Target, a DUF192 domain-containing protein from unclassified Oceanospirillaceae (possibly one domain of it): MQQATIVFDTEQKISIVITETFKERNRGLFTLAKLQPGQGLLITPCRSVHSFGMAYAIDLLYLNKQLQVVKIISNMLPNRMSLALRGYSTLELLSGEAQRLGIGLGSQGKLLINSYIDRSER

Starting design, a 90-residue minibinder: MTEEQRKHALEGLRETLEELEEEKGDKSEVIAEVRKAIEEAKKKDSSKEKVKKRIRKAIAALDEMFAKRGLEPEEYRGIGDFLLAVLKND

Co-folded model of the target and the binder:
């Protein structure tokens, strides 16, 4: 998984992990410790999500390829599913975070890839 | 089939139908298969096997639609995984 930061319309930053493999996309949040405020998981590509086996609720944001929010499911409970045909990826946050950060339909995200941070240890 | 299984199956199928109907384009075959699965799941006297058969047909139609769009199976497998898992245990 790749570390990054996503910034929406405002200066609010979210520390995210981005999936890179089929296994990571298939396992989703089960590959991580419980999400905390200001943290998220970006699953890409992903157009459908289920929450079987989840122990806590999340906010689920579907993003298009331009990182615009095209669908939001606030407080997605365990044992649910969703689909977004217009989506390309999902950003999964702890329940309540989308509202706290002011992220809504049409919000524009920008990725800040932290590859230089890892290389600074040369 | 339990009432909880019926409820979850209907919720997943109705979510799928809503998404299909929101998107512009000719999806009449996929929509028809999803609707048939919904109608079978609504029947109190239907067997779990009859509902699963309709769900598999709806998933096959979705798979064909997504393949024509060039999508990888893992991009949308949450639909099928959910619908079949909901009917796996009693």

The site lies along the target's strands at Ser48 to His50 and Met81 to Leu83, together with the neighboring loops. From the binder's first helix, Glu15 and Glu19 form salt bridges with target Lys71. From its fourth helix, Glu75 pairs with target Arg47, while Ile79, Phe82 and Ala85 cover a patch that includes target Phe52, Met81 and Leu83.

All structures here are modeled, so every effect on binding is a prediction and not a measurement. Each trial changes the baseline, the best design up to that point, and is compared with it.

## Trial 1

Q: What does T16V + E74Q + F82Y do to the starting design?

A: Predicted binding is about the same, so the baseline stays. Binder Phe82, in the fourth helix, lies against target His50, Asn79, Arg80 and Met81. Tyrosine occupies much the same place, reaches target Phe52 and hydrogen-bonds to the backbone of Asn79. Binder Val16 only grazes target Met81 and Leu83, as threonine does, and Gln74 keeps the contact with target Phe22. These conservative swaps largely preserve the interface.

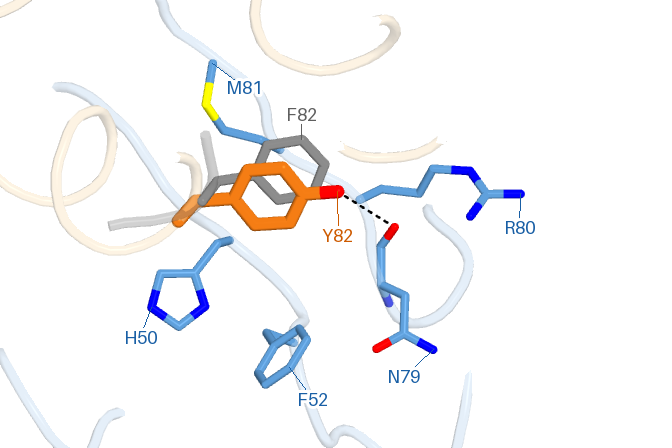
F82Y near target His50, Phe52, Asn79, Arg80 and Met81, with the old side chain gray, the new one orange and target residues blue. Throughout, dashed lines are the polar contacts of just the one model drawn; the text counts only contacts that most of the models share.

## Trial 2

Q: What follows from G12D, in the first helix?

A: It is predicted to weaken binding. Binder Gly12 hardly meets target Met81, whereas aspartate forms a salt bridge with target Arg80 and a hydrogen bond to the Met81 backbone. However, binder Glu15 loses its salt bridge to target Lys71, and binder Ile79 loses its backbone hydrogen bond to target Ser48. The new bonds seem to come at the expense of existing ones.

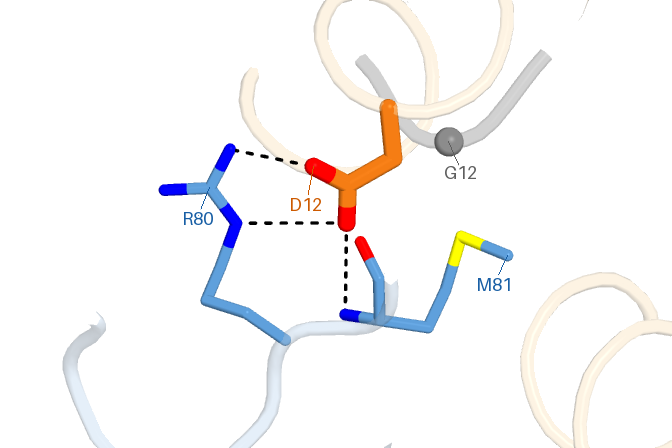
G12D beside target Arg80 and Met81, with the old binder laid onto the new pose.

## Trial 3

Q: How does E19Q + E23M fare?

A: The pair brings a large predicted loss. In the baseline, binder Glu19 pairs with target Lys71, rests along Leu83 to Leu85 and hydrogen-bonds to the Leu85 backbone. Binder Glu23, in the following loop, also touches Leu85. The variant cannot be placed reliably on the target. Glutamine has glutamate's shape without its charge, so losing the salt bridge is a plausible cause, though E23M may contribute.

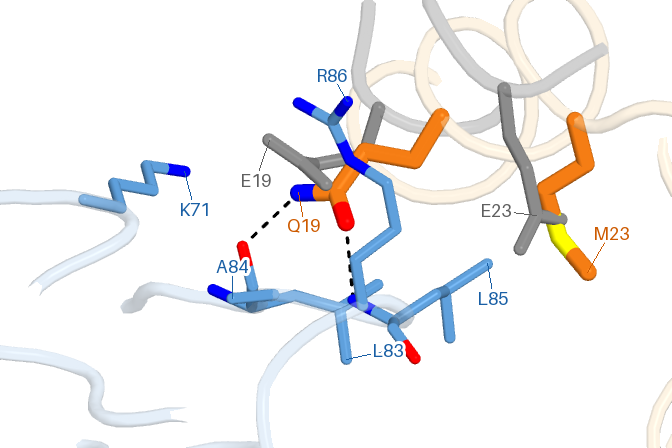
E19Q + E23M with target Lys71, Leu83, Ala84, Leu85 and Arg86.

## Trial 4

Q: What about I79V + F82L, both in the fourth helix?

A: Predicted binding is weaker, and the variant's position is uncertain. In the baseline, binder Ile79 contacts target Met81 and Leu83, and Phe82 spreads over target His50 and Asn79 to Met81. Both replacements are smaller and still nonpolar. They may leave this patch poorly filled without offering a new bond, but their effects cannot be separated.

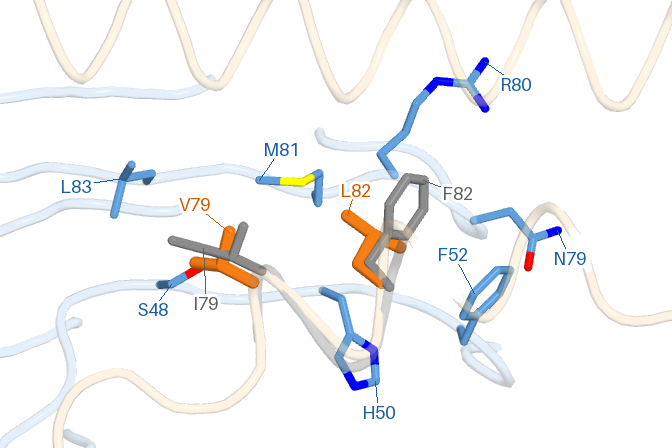
I79V + F82L laid onto the earlier design's pose, near target Ser48, His50, Phe52, Asn79 to Met81 and Leu83.

## Trial 5

Q: What is the effect of E19K + E23W?

A: It is predicted to diminish binding sharply, and no dependable pose emerges. Lysine at binder position 19 would put a positive charge where glutamate pairs with target Lys71, probably turning attraction into repulsion. Tryptophan at binder position 23 also adds bulk near target Leu85, so the charge reversal may not be the whole cause.

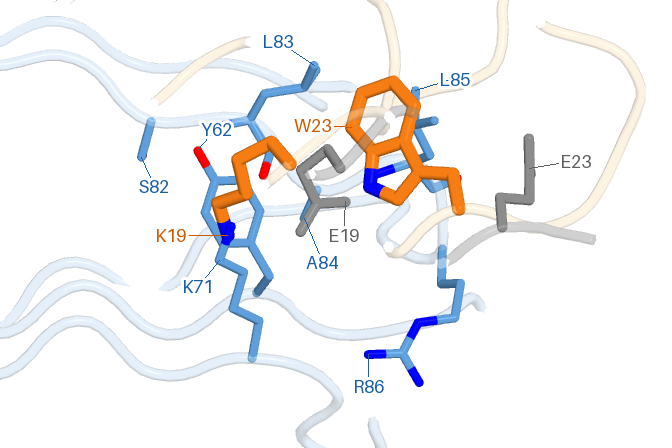
E19K + E23W laid onto the earlier design's pose, near target Tyr62, Lys71 and Ser82 to Arg86.

## Trial 6

Q: What happens with E74L alone?

A: The result is a predicted loss. Binder Glu74, in the fourth helix, leans on target Phe22. Leucine might seem a natural partner for an aromatic ring, yet the variant has no reliable placement. Glutamine is tolerated here in trial 1, so lost charge is an unlikely explanation by itself, and the contacts offer no other.

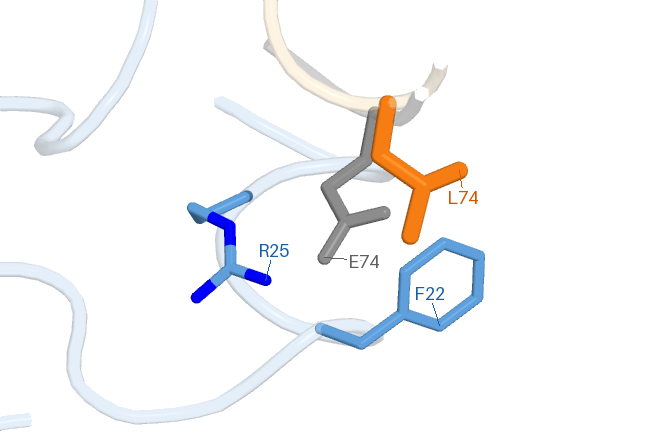
E74L near target Phe22 and Arg25.

## Trial 7

Q: How does the binder respond to E15R + E23S?

A: Predicted binding is far weaker. Binder Glu15 pairs with target Lys71 and touches Ser82, and arginine would bring like charges together there. Serine at binder position 23 may also give up the contact with target Leu85. With the pose uncertain, either change could be responsible.

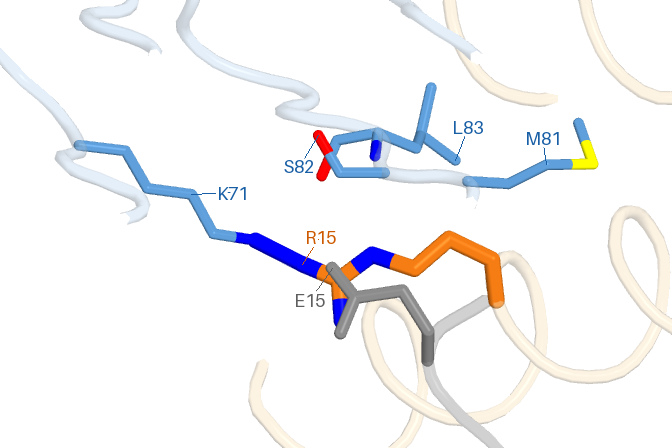
E15R with target Lys71, Met81, Ser82 and Leu83.

## Trial 8

Q: What comes of F82T + V86P, in the fourth helix?

A: The pair is predicted to strengthen binding and becomes the baseline. Binder Thr82 gives up the ring's broad coverage, keeps target Met81 and hydrogen-bonds to target Ser48. Binder Val86 has no consistent partner, but proline nestles against target Phe52 and Met81.

Elsewhere, binder His8 reaches target Phe52, and binder Glu15 and Leu20 reach target Leu83 and Leu85, respectively. Binder Leu71 and Glu74 lose their contacts with target Arg47 and Phe22, and binder Glu75 loses a backbone hydrogen bond to Arg47. The binder appears to settle differently, and the credit belongs to the two changes together.

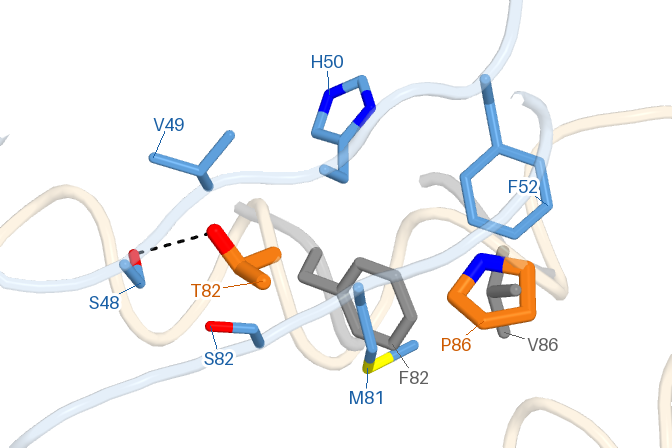
F82T + V86P near target Ser48, Val49, His50, Phe52, Met81 and Ser82, with the old binder laid onto the new pose.

## Trial 9

Q: What does E15Y + Y76W do?

A: It is predicted to weaken binding. In this baseline, binder Glu15 both pairs with target Lys71 and hydrogen-bonds to the Leu83 backbone. Tyrosine does neither and only skims target Met81 to Leu83. Binder Trp76 gains little more than a brush with target Arg47, and binder Glu75 leaves target Pro45. The large rings seem not to repay the lost polar bonds.

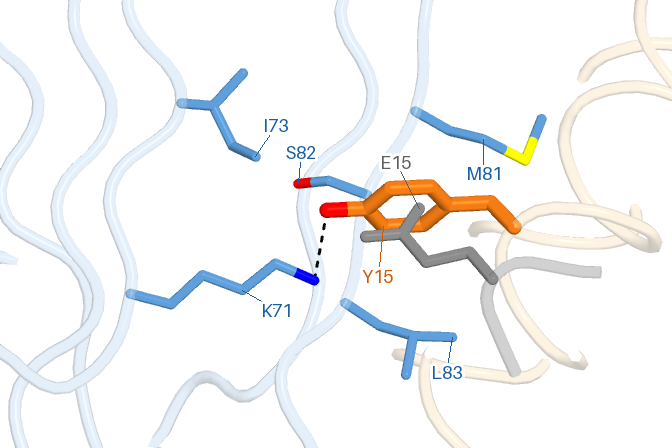
E15Y with target Lys71, Ile73, Met81, Ser82 and Leu83.

## Trial 10

Q: What is the outcome of A85G?

A: Predicted binding is weaker. The methyl group of binder Ala85 sits against target His50 and Phe52, and glycine loses both contacts. Glycine also tends to destabilize helices, which may add to the cost. A new salt bridge from binder Glu75 to target Lys65 does not make up the difference.

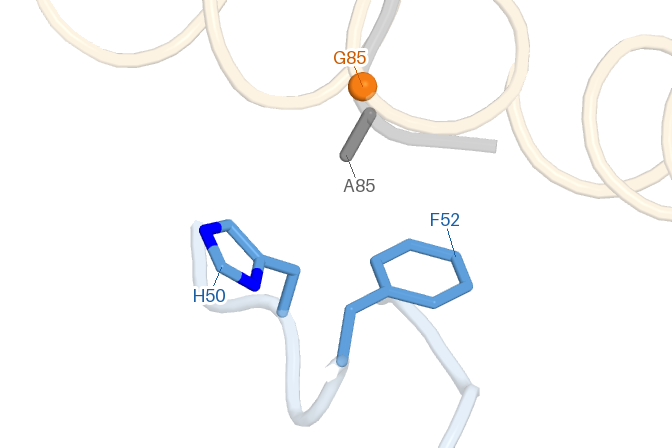
A85G beside target His50 and Phe52.

## Trial 11

Q: How does L62I + G78D + N89L compare?

A: It gives a predicted gain, and all three changes are carried forward. Binder Gly78, in the fourth helix, offers only a backbone hydrogen bond to target Ser48. Aspartate keeps it, fits against target Cys46 and Arg47, and adds hydrogen bonds to the Ser48 side chain and the backbone of Arg47 and Ser48. A short carboxylate is well suited to accepting such bonds.

Near the binder's end, Leu89 gains a nonpolar contact with target Phe52 that asparagine lacks. Position 62, in the third helix, stays off the target. Binder Glu11 also engages target Arg80 and Met81, while binder Glu15 loses its hold on target Ser82 and Leu83. Asp78 and Leu89 are the likeliest contributors, though neither is tested alone.

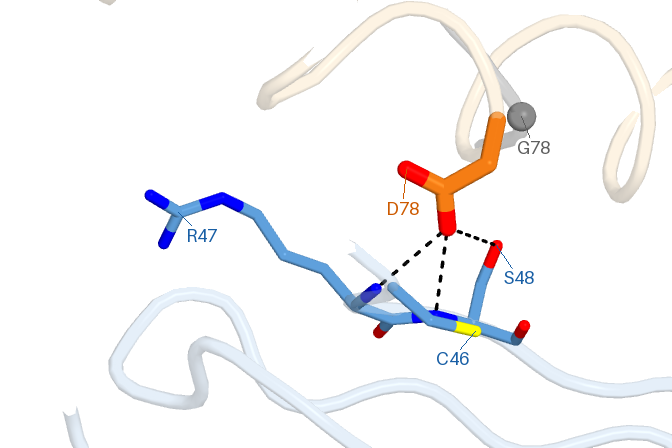
G78D with target Cys46, Arg47 and Ser48.

## Trial 12

Q: What about E74D?

A: Predicted binding is essentially unchanged, and the baseline stays. Binder Glu74 now only brushes target Arg25 and Pro45. The shorter aspartate forms a salt bridge with Arg25, but an exposed ion pair competes with water, which may be why it adds so little.

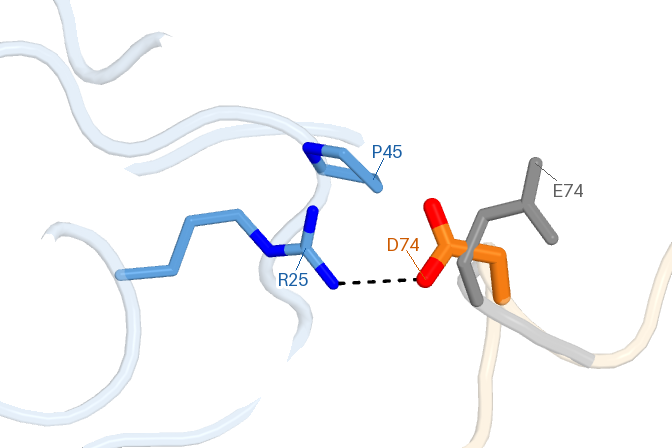
E74D near target Arg25 and Pro45.

## Trial 13

Q: What results from T16M + E74W + P86F?

A: There is no clear predicted gain or loss, so none is kept. Binder Met16 extends threonine's contact with target Leu83 to Leu85, and Trp74 just grazes target Pro45. Binder Phe86 has only a faint contact with target Phe52, where proline sits against both Phe52 and Met81. A gain at position 16 could be offsetting a loss at 86.

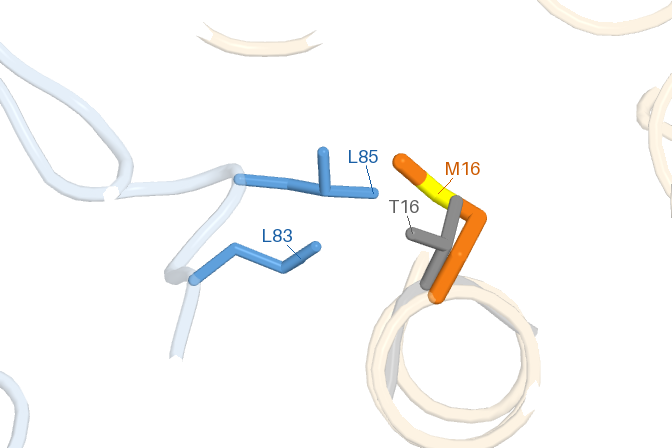
T16M beside target Leu83 and Leu85.

## Trial 14

Q: What does L71V do, in the loop before the fourth helix?

A: It is predicted to boost binding, and the variant becomes the baseline. Leucine and valine at this binder position both make only glancing contact with target Arg47, and binder Glu75 regains target Pro45. The smaller side chain may let the loop settle differently, but the contacts do not really explain the result.

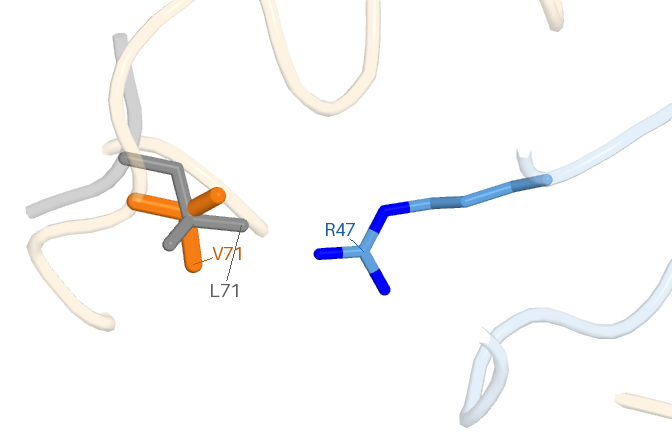
L71V near target Arg47.

## Trial 15

Q: What follows from E15V + E19K?

A: Predicted binding is much weaker, with no trustworthy pose. Both binder glutamates pair with target Lys71 in the baseline. Valine removes one negative charge and lysine reverses the other, which probably leaves the first helix without its electrostatic anchor.

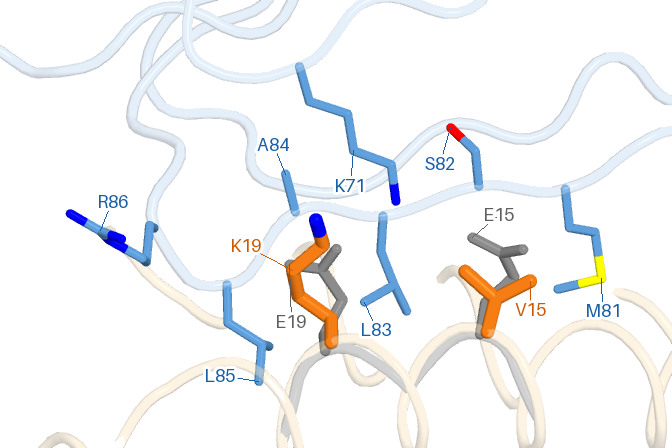
E15V + E19K laid onto the earlier design's pose, near target Lys71 and Met81 to Arg86.

## Trial 16

Q: How does E15Y + A85S turn out?

A: The pair is predicted to diminish binding. Binder Tyr15 lies against target Lys71, Ile73 and Ser82 but cannot form glutamate's salt bridge. Binder Ser85, more polar than alanine, has only a slight contact with target Phe52 and its neighbors. Either could account for the result.

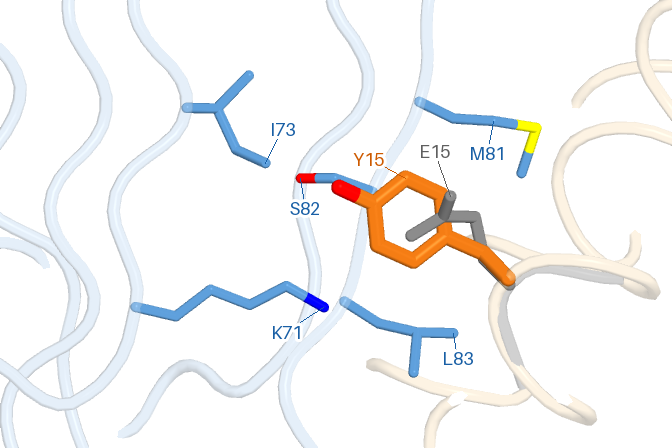
E15Y with target Lys71, Ile73, Met81, Ser82 and Leu83.

## Trial 17

Q: What is the effect of G12I + E15D + A85T?

A: Predicted binding holds about level, and the baseline stays. Binder Asp15 keeps the salt bridge to target Lys71 and hydrogen-bonds to the Leu83 backbone. Binder Ile12 covers target Met81 to Leu83, which glycine hardly reaches, and Thr85 contacts target Phe52 and Met81. Meanwhile, binder His8 loses target Asn79, and binder Glu11 loses some of its grip on target Arg80 and Met81. The trades appear to cancel.

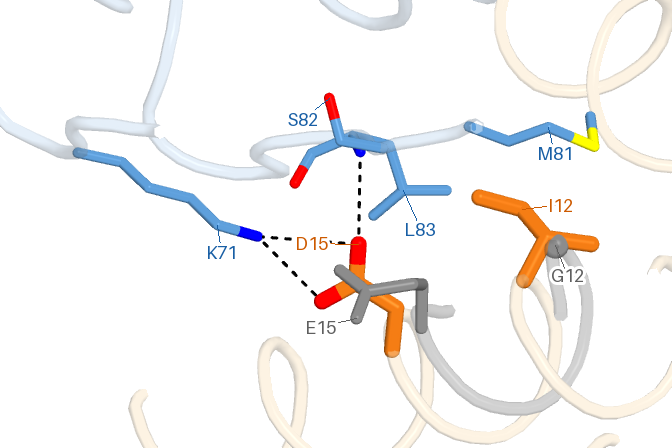
G12I + E15D with target Lys71, Met81, Ser82 and Leu83.

## The final design

The best design is the one from trial 14, carrying L62I + L71V + G78D + F82T + V86P + N89L. Its predicted binding is far stronger than the starting design's, and its interface is modeled with confidence.

Final sequence: MTEEQRKHALEGLRETLEELEEEKGDKSEVIAEVRKAIEEAKKKDSSKEKVKKRIRKAIAAIDEMFAKRGVEPEEYRDIGDTLLAPLKLD

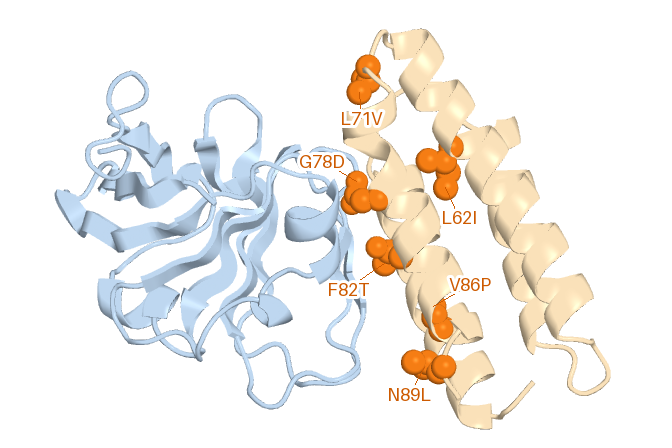
The final complex, with the target pale blue, the binder pale orange and side chains that differ from the start as orange spheres.

## What this target wants

The predictions favor acidic side chains at binder positions 15 and 19, facing target Lys71. Glutamate serves at both, and aspartate appears acceptable at 15. Every variant lacking either acid has weaker predicted binding, although each carries a second change. Binder Glu11 and Glu75 add salt bridges to target Arg80 and Lys65.

Around target Arg47 and Ser48, the models favor short hydrogen-bonding side chains, as in binder Asp78 and Thr82. Around target Phe52 and Met81, they favor nonpolar contact from binder Ala85, Pro86 and Leu89. Binder Leu20 and Phe66 cover target Leu85, and valine is preferred to leucine at binder position 71.

The predictions argue against positive charge opposite target Lys71 and, in the binder, against glycine at 85, aspartate at 12 and leucine at 74. An added salt bridge or a larger side chain does not by itself bring a predicted gain, especially when existing contacts are lost in exchange.